A nanobody against a Chloroflexota thioredoxin domain

Our target is a thioredoxin domain-containing protein from Chloroflexota, possibly one domain of a longer chain. The site spans helical surface and neighbouring loops. Every structure and binding outcome we discuss is computed; none is measured.

Here is the target: MAGTEITLSELRGTPVVLNFWDTHCSYCQPQLVYLEQAAEQSDGEIAIIAVDIGETLSRVKQSFGDYKLHFTVALDTDAQVSYKYNVQYTPTTFFIDSGGVIRAIKIGASEMELWAGIETIRGPTP

And here is the starting nanobody: EVQLVESGGGQVETGGSLRLSCQASGSTSTILIMAWFRQRPGKEREFVATINVGSGIETYGSSVKGRFTISRDNAKSTVYLQMNSLKPEDTAVYYCYALRRGGGSWGQGTQVTVSS

This is the structural model for those sequences.
């Protein structure tokens, strides 16, 4: 289990927006736009990670290249992370507080719900 | 590093059609997704349509699906929004947006007014 936990443990102390997507998912396109806009406005106070499900590096680079976007694109080439999180629809976004607790899960693309989810994990937690 | 200029807006009667254009210039090879957003009077900006430059996959907002079509002319670095069966609620400022390497870029917007 070390590989998956190592990825999340690198982000402890920071709220995380974890978005699962793939390059064939049409509604993932507006969600990626919303994620970039949120990343630009957040000044790095939250970690935004878009996890590509079950695709090769070359397929992802066709869509994103060697990006200087304000969010991170990570690969789940064998779909094991998405399986562990029980992701059955794309896009699906998990909102994880600085302590690693999932506070909200949202299926689909919505700017309003993205910001609502960000607000549940922003700032100190009890 | 990418500039976007919209054109094609104007006034049209209910049921009419308009075609918007968005000409991209600058580092256009860095563009990944082109999109149209709109801001209706008194409303927040909402997505209208997107197109992935590589895959060609198109996505539409529910209020415009079946009436609007996004397309791209790769040779001219231009994206279009064909708007058919226009309704007064389509009255808005329409913005072109490009998701590119280095972040997003917005156009200045073009007004579309649909009269009853």
């Amino acid at each position: 289990m070390a590989g998956t936990e190592i990825t999340l443990s690198e982000l402890r102390g920071t709220p995380v927006v974890l978005n699962f997507w793939d390059t064939h998912c049409s509604y993932c396109q507006p969600q990626l736009v919303y994620l970039e806009q949120a990343a630009e406005q957040s000044d790095g106070e939250i970690a935004i990670i878009a996890v590509d499900i079950g695709e090769t590096l070359s397929r992802v680079k066709q869509s994103f290249g060697d990006y200087k976007l304000h969010f991170t694109v990570a690969l789940d080439t064998d779909a094991q992370v998405s399986y562990k999180y029980n992701v059955q629809y794309t896009p699906t976004t998990f909102f994880i507080d600085s302590g690693g607790v999932i506070r909200a899960i949202k299926i689909g693309a919505s700017e309003m719900e993205l910001w609502a989810g960000i607000e549940t994990i922003r700032g100190p937690t009890p | 590093e990418v500039q976007l200029v919209e054109s094609g807006g104007g006034q049209v009667e209910t049921g009419g059609s308009l075609r918007l254009s968005c000409q991209a210039s600058g580092s256009t090879s860095t563009i990944l997704i082109m999109a149209w957003f709109r801001q209706r009077p008194g409303k927040e900006r909402e997505f209208v349509a997107t197109i992935n430059v590589g895959s060609g996959i198109e996505t539409y907002g529910s209020s415009v699906k079946g009436r609007f079509t996004i397309s791209r002319d790769n040779a001219k670095s231009t994206v279009y929004l064909q708007m058919n069966s226009l309704k007064p609620e389509d009255t808005a400022v329409y913005y072109c947006y490009a998701l590119r390497r280095g972040g997003g870029s917005w156009g200045q917007g073009t007004q579309v007014t649909v009269s009853s």

Numbering is sequential along each chain, without an antibody scheme. At the outset, the binder's CDR2 lies against target Ser26, Tyr27, Gln29 and Pro30, while framework phenylalanines cover target Pro30, Val33 and Tyr34. CDR1 reaches target Phe64 and Tyr67, and CDR3 runs past target Glu36, Glu40 and Leu69. Each candidate alters the best design so far, which we call the reference.

Candidate 1. The sequence containing G102Y is predicted to bind more loosely. Binder Gly102, in CDR3, only grazes target Lys68 and His70. With tyrosine there is no reliable model of the complex, so we can only suspect that the ring is hard to accommodate. We keep the starting design.

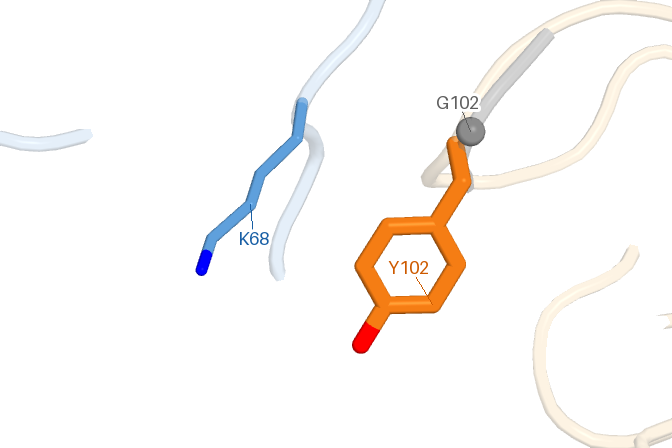
G102Y beside target Lys68, with the old side chain gray, the new one orange and target residues blue. The close-ups each come from a single predicted structure, whose polar contacts are dashed; only those that persist from model to model count as bonds in the text.

Candidate 2. Introduced into this binder, G103M severely impairs predicted binding. Binder Gly103 skims target Glu36, Glu40, Lys68, Leu69 and His70, and the methionine version cannot be placed with confidence. Perhaps CDR3 passes too close to the target here to carry a side chain. The reference stands.

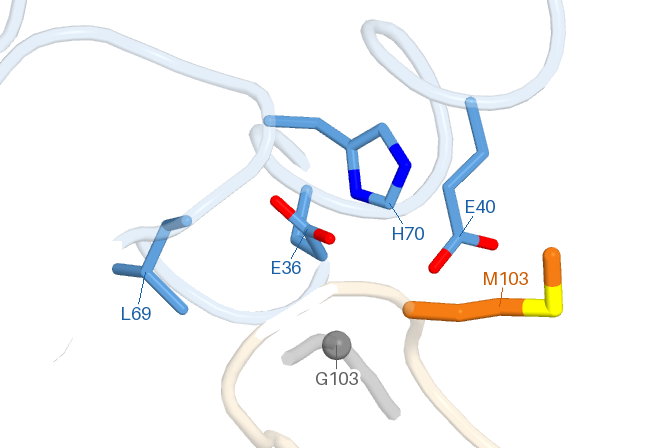
G103M with target Glu36, Glu40, Leu69 and His70.

Candidate 3. G104K may make the binder much weaker than the reference, according to the prediction. Binder Gly104 hydrogen-bonds through its backbone to target Glu40. Lysine might seem a natural partner for that acid, but no dependable binding arrangement emerges. The existing bond may need a backbone shape that glycine adopts easily, and glycine stays.

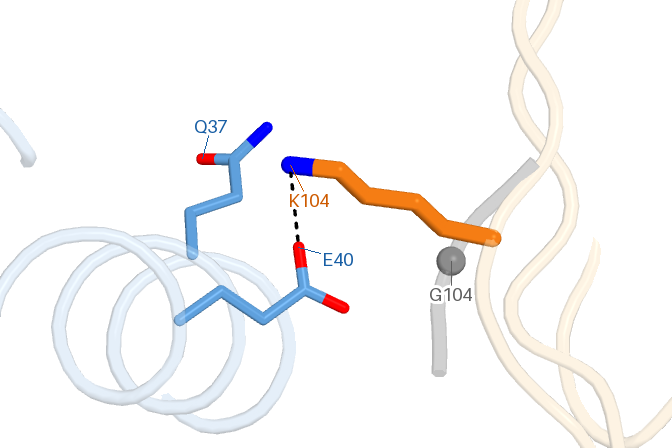
G104K near target Gln37 and Glu40.

Candidate 4. For N52P, the forecast is a large loss of affinity. Binder Asn52, in CDR2, lightly brushes target Gln29 and Ser63; with proline, the binder's placement becomes uncertain. Proline restricts the backbone and removes its amide hydrogen, which could distort the loop. We set it aside.

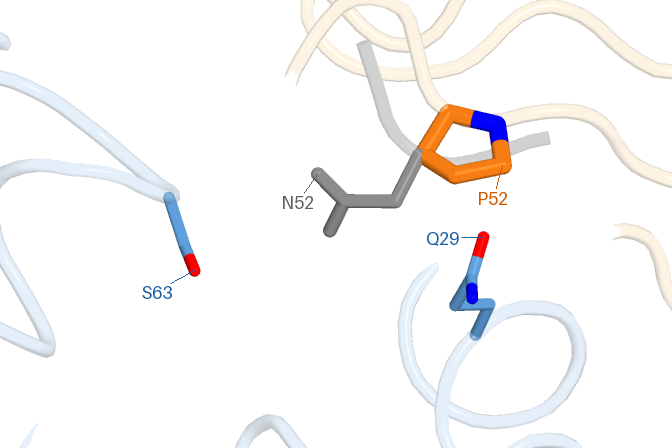
N52P with target Gln29 and Ser63.

Candidate 5. Predicted binding places N52E far below the reference. Again, asparagine's light contact with target Gln29 and Ser63 gives way to an unreliable model. Glutamate is longer and charged, and either property might be unwelcome in this neutral, polar spot. The starting design remains our reference.

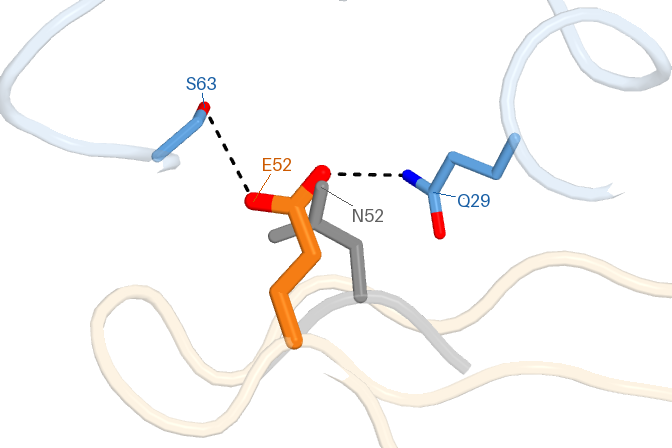
N52E with target Gln29 and Ser63.

Candidate 6. When G54R enters the reference, predicted binding improves greatly. Binder Gly54, in CDR2, has no consistent contact. Arginine reaches across to hydrogen-bond with the backbone of target Lys61 and Gln62, and rests against target Ser63 and Phe64. Binder Asn52 also gains a bond to the backbone of target Ser63. These target residues end a helix, where exposed carbonyls suit a positively charged hydrogen-bond donor, and that probably explains the gain. This becomes the reference.

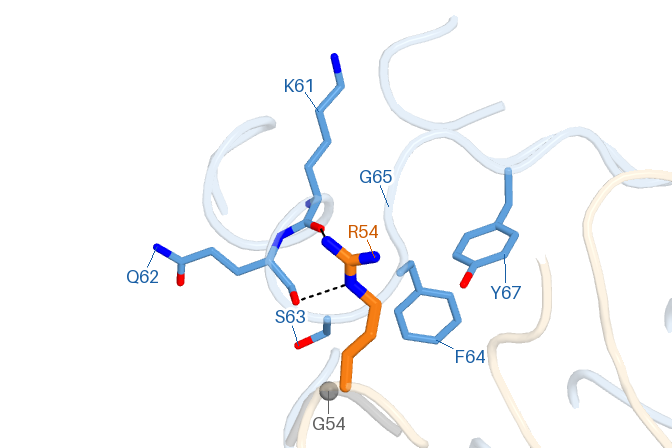
G54R alongside target Lys61 through Gly65 and Tyr67.

Candidate 7. The sequence containing N52S is expected to bind less tightly than this new reference. The shorter serine gives up asparagine's bond to the backbone of target Ser63, and only skirts that residue and target Gln29. Binder Leu99 picks up contact with target Leu32, which apparently does not compensate in this setting. We retain asparagine.

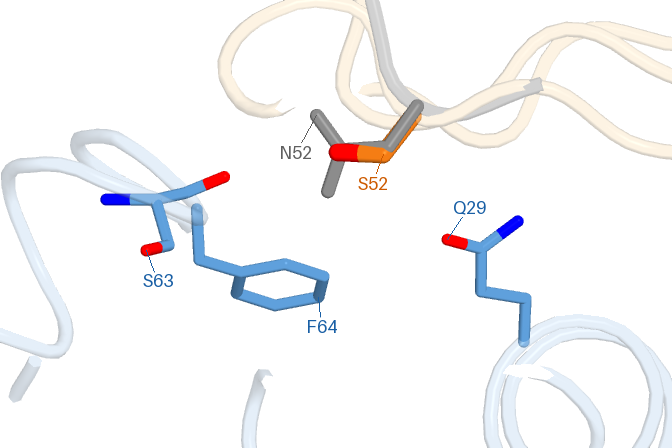
N52S near target Gln29, Ser63 and Phe64.

Candidate 8. In this binder, T59I sharply weakens modelled binding. Binder Thr59, in CDR2, hydrogen-bonds to the backbone of target Ser26 and nestles against target Ser26, Tyr27 and Pro30. Isoleucine yields no trustworthy complex. It keeps the branching but adds bulk and lacks the hydroxyl, suggesting that a small polar group matters here. Threonine stays.

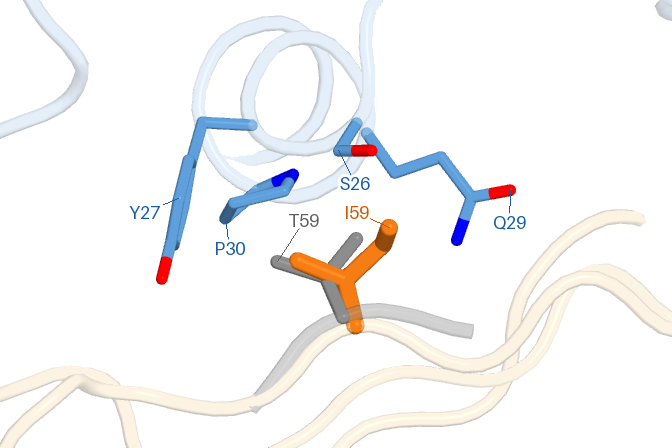
T59I with target Ser26, Tyr27, Gln29 and Pro30.

Candidate 9. R100S may leave the binder weaker than the reference, the prediction says. Binder Arg100, in CDR3, has only glancing contact with target Tyr67, Lys68 and Leu69, and serine retains just the last of these. Elsewhere, binder Arg45 gains a salt bridge with target Glu111. The contacts do not explain the decline, and the reference is unchanged.

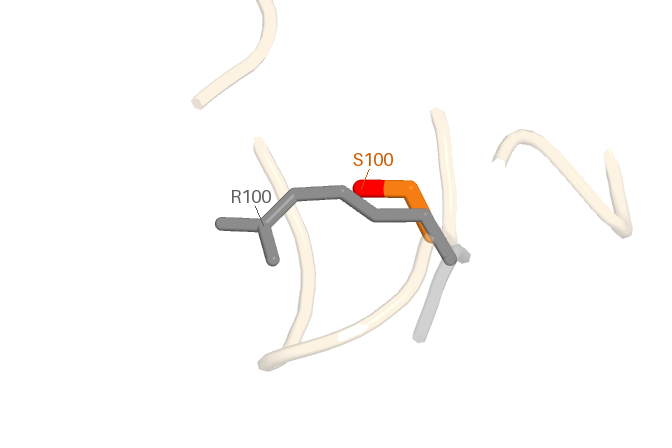
R100S, with no target residue close enough to be drawn.

Candidate 10. For L32Y, the forecast is a gain in affinity. Binder Leu32, in CDR1, sits against target Phe64 and Tyr67. Tyrosine keeps both contacts, adds target Leu69, and hydrogen-bonds to the backbone of target Asp66 and Lys68. Binder Leu99 also meets target Leu32. A ring tipped with a hydroxyl seems well suited to a loop offering both greasy side chains and exposed backbone. The reference now carries L32Y/G54R.

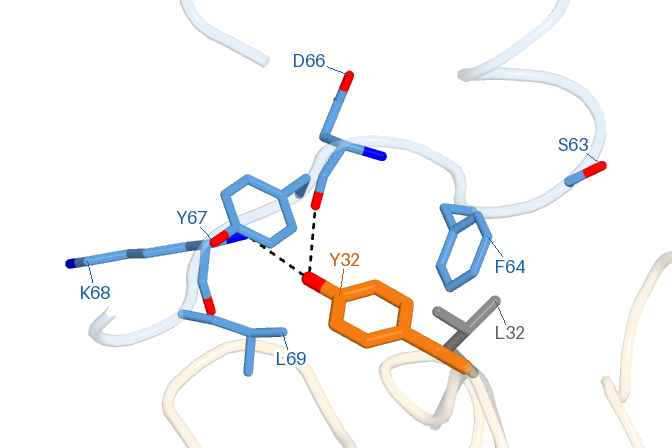
L32Y with target Ser63, Phe64 and Asp66 through Leu69.

Candidate 11. Predicted binding places N52S, now made alongside binder Tyr32, above the reference. Serine again forfeits the bond to the backbone of target Ser63, lying only loosely near target Gln29, Ser63 and Phe64, and binder Ile57 loses its packing against target Gln29. But binder Tyr32 resettles: it gains contact with target Gly65 and trades its bond to the backbone of target Asp66 for bonds to that side chain and the backbone of target Tyr67. Only L32Y separates this from candidate 7, so the smaller residue plausibly helps by letting the tyrosine seat better. We carry it forward.

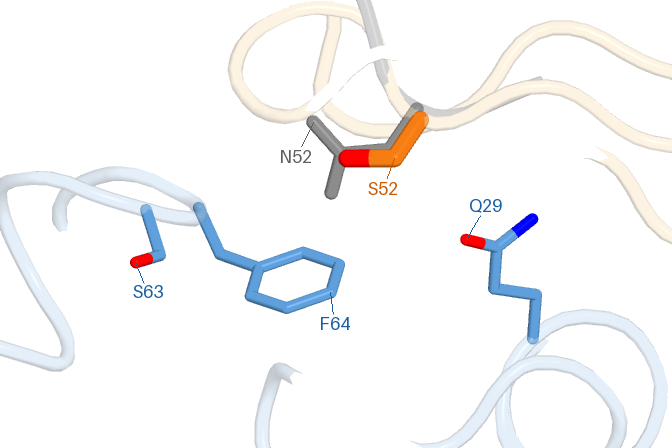
N52S in the Tyr32 binder, near target Gln29, Ser63 and Phe64.

Candidate 12. When G103F enters the reference, predicted binding falls steeply. Binder Gly103 still passes lightly over target Glu36, Glu40 and the stretch from Lys68 to His70, while phenylalanine leaves the complex poorly defined. As with methionine, lack of room or lost flexibility is a reasonable guess. We keep glycine.

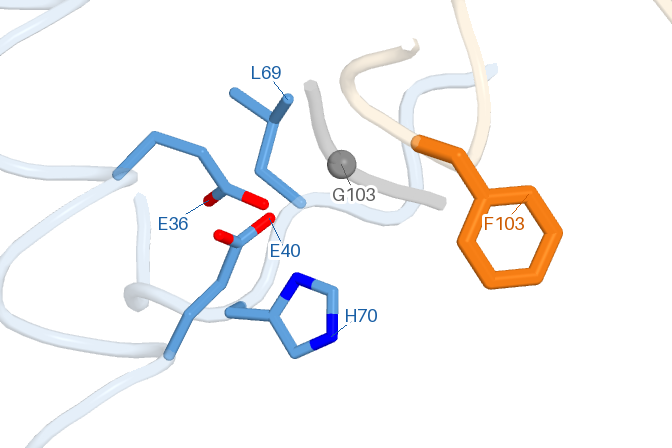
G103F with target Glu36, Glu40, Leu69 and His70.

Candidate 13. The sequence containing I33V is predicted to bind far more loosely. Binder Ile33, in CDR1, presses against target Gln29 and Phe64. Valine loses both and merely grazes target Tyr67, and the bond from binder Tyr60's backbone to target Tyr27 disappears too. One extra carbon seems to brace the binder between two parts of the site, so isoleucine stays.

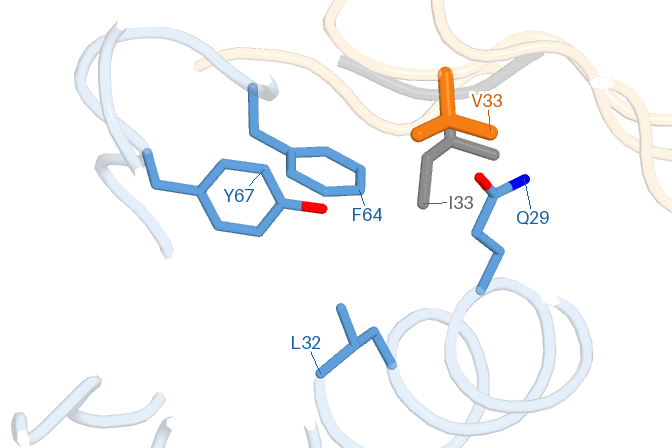
I33V among target Gln29, Leu32, Phe64 and Tyr67.

Candidate 14. Introduced into this binder, Y32K greatly impairs expected binding. Binder Tyr32 lies against target Gly65, Tyr67 and Leu69, and hydrogen-bonds to target Asp66 and the loop's backbone. Lysine produces no convincing placement, despite the nearby acid. Since leucine also serves here, the position probably needs hydrophobic bulk more than charge. The reference holds.

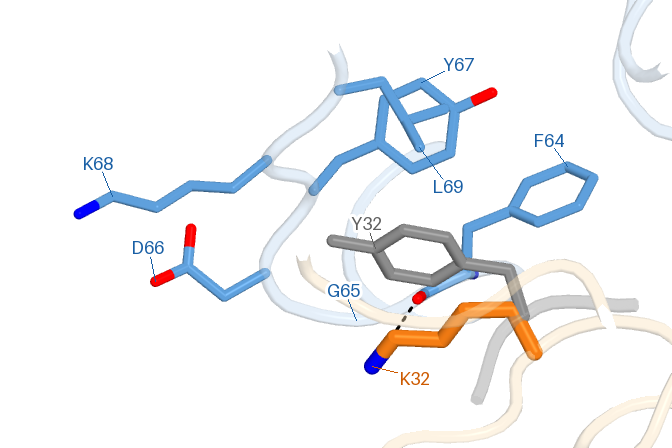
Y32K beside target Phe64 through Leu69.

Candidate 15. S52R may render the binder far weaker than the reference, again by prediction. Where serine makes little contact, arginine hydrogen-bonds to target Gln29 and Ser63 and the backbone of target Thr23 and Cys25, and leans on target Thr23, Gln29 and Phe64. Binder Ile57 regains its packing against target Gln29. However, binder Tyr32 reverts to its earlier bonding, surrendering what it gained in candidate 11. Crowding or a poorly compensated charge may outweigh all the new contacts. We keep serine.

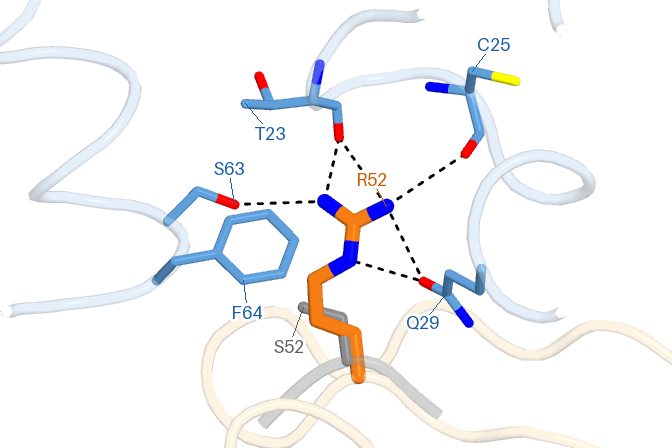
S52R with target Thr23, Cys25, Gln29, Ser63 and Phe64.

The best design overall is therefore candidate 11, carrying L32Y/N52S/G54R, with a confidently modelled interface and far better predicted binding than the start.

Its sequence is: EVQLVESGGGQVETGGSLRLSCQASGSTSTIYIMAWFRQRPGKEREFVATISVRSGIETYGSSVKGRFTISRDNAKSTVYLQMNSLKPEDTAVYYCYALRRGGGSWGQGTQVTVSS

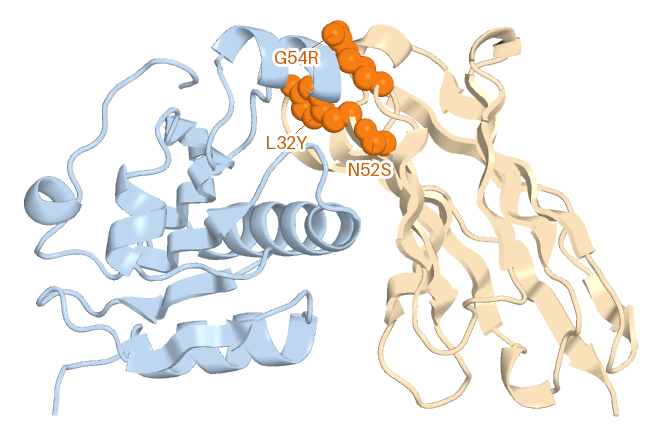
The whole final complex, target pale blue and binder pale orange, with side chains that differ from the start as orange spheres.

So what does this target want? The predictions favor side chains that reach its exposed backbone: arginine at binder position 54 for the helix end around target Lys61, and tyrosine at 32 for the loop from target Gly65 to Leu69. They favor keeping isoleucine at binder position 33, against target Gln29 and Phe64, and the hydroxyl of binder Thr59 at target Ser26. Binder position 52 prefers something small, neutral and polar: serine with tyrosine at 32, asparagine with leucine there.

Binder Phe37, Phe47, Tyr97 and Leu99 cover the hydrophobic patch around target Pro30 and Val33, and binder Arg101 ends up in a salt bridge with target Asp66, though none of these is tested by substitution. The predictions argue against bulk in place of binder glycines 102 to 104, proline or charge at 52, lysine at 32, valine at 33, isoleucine at 59 and serine in place of Arg100.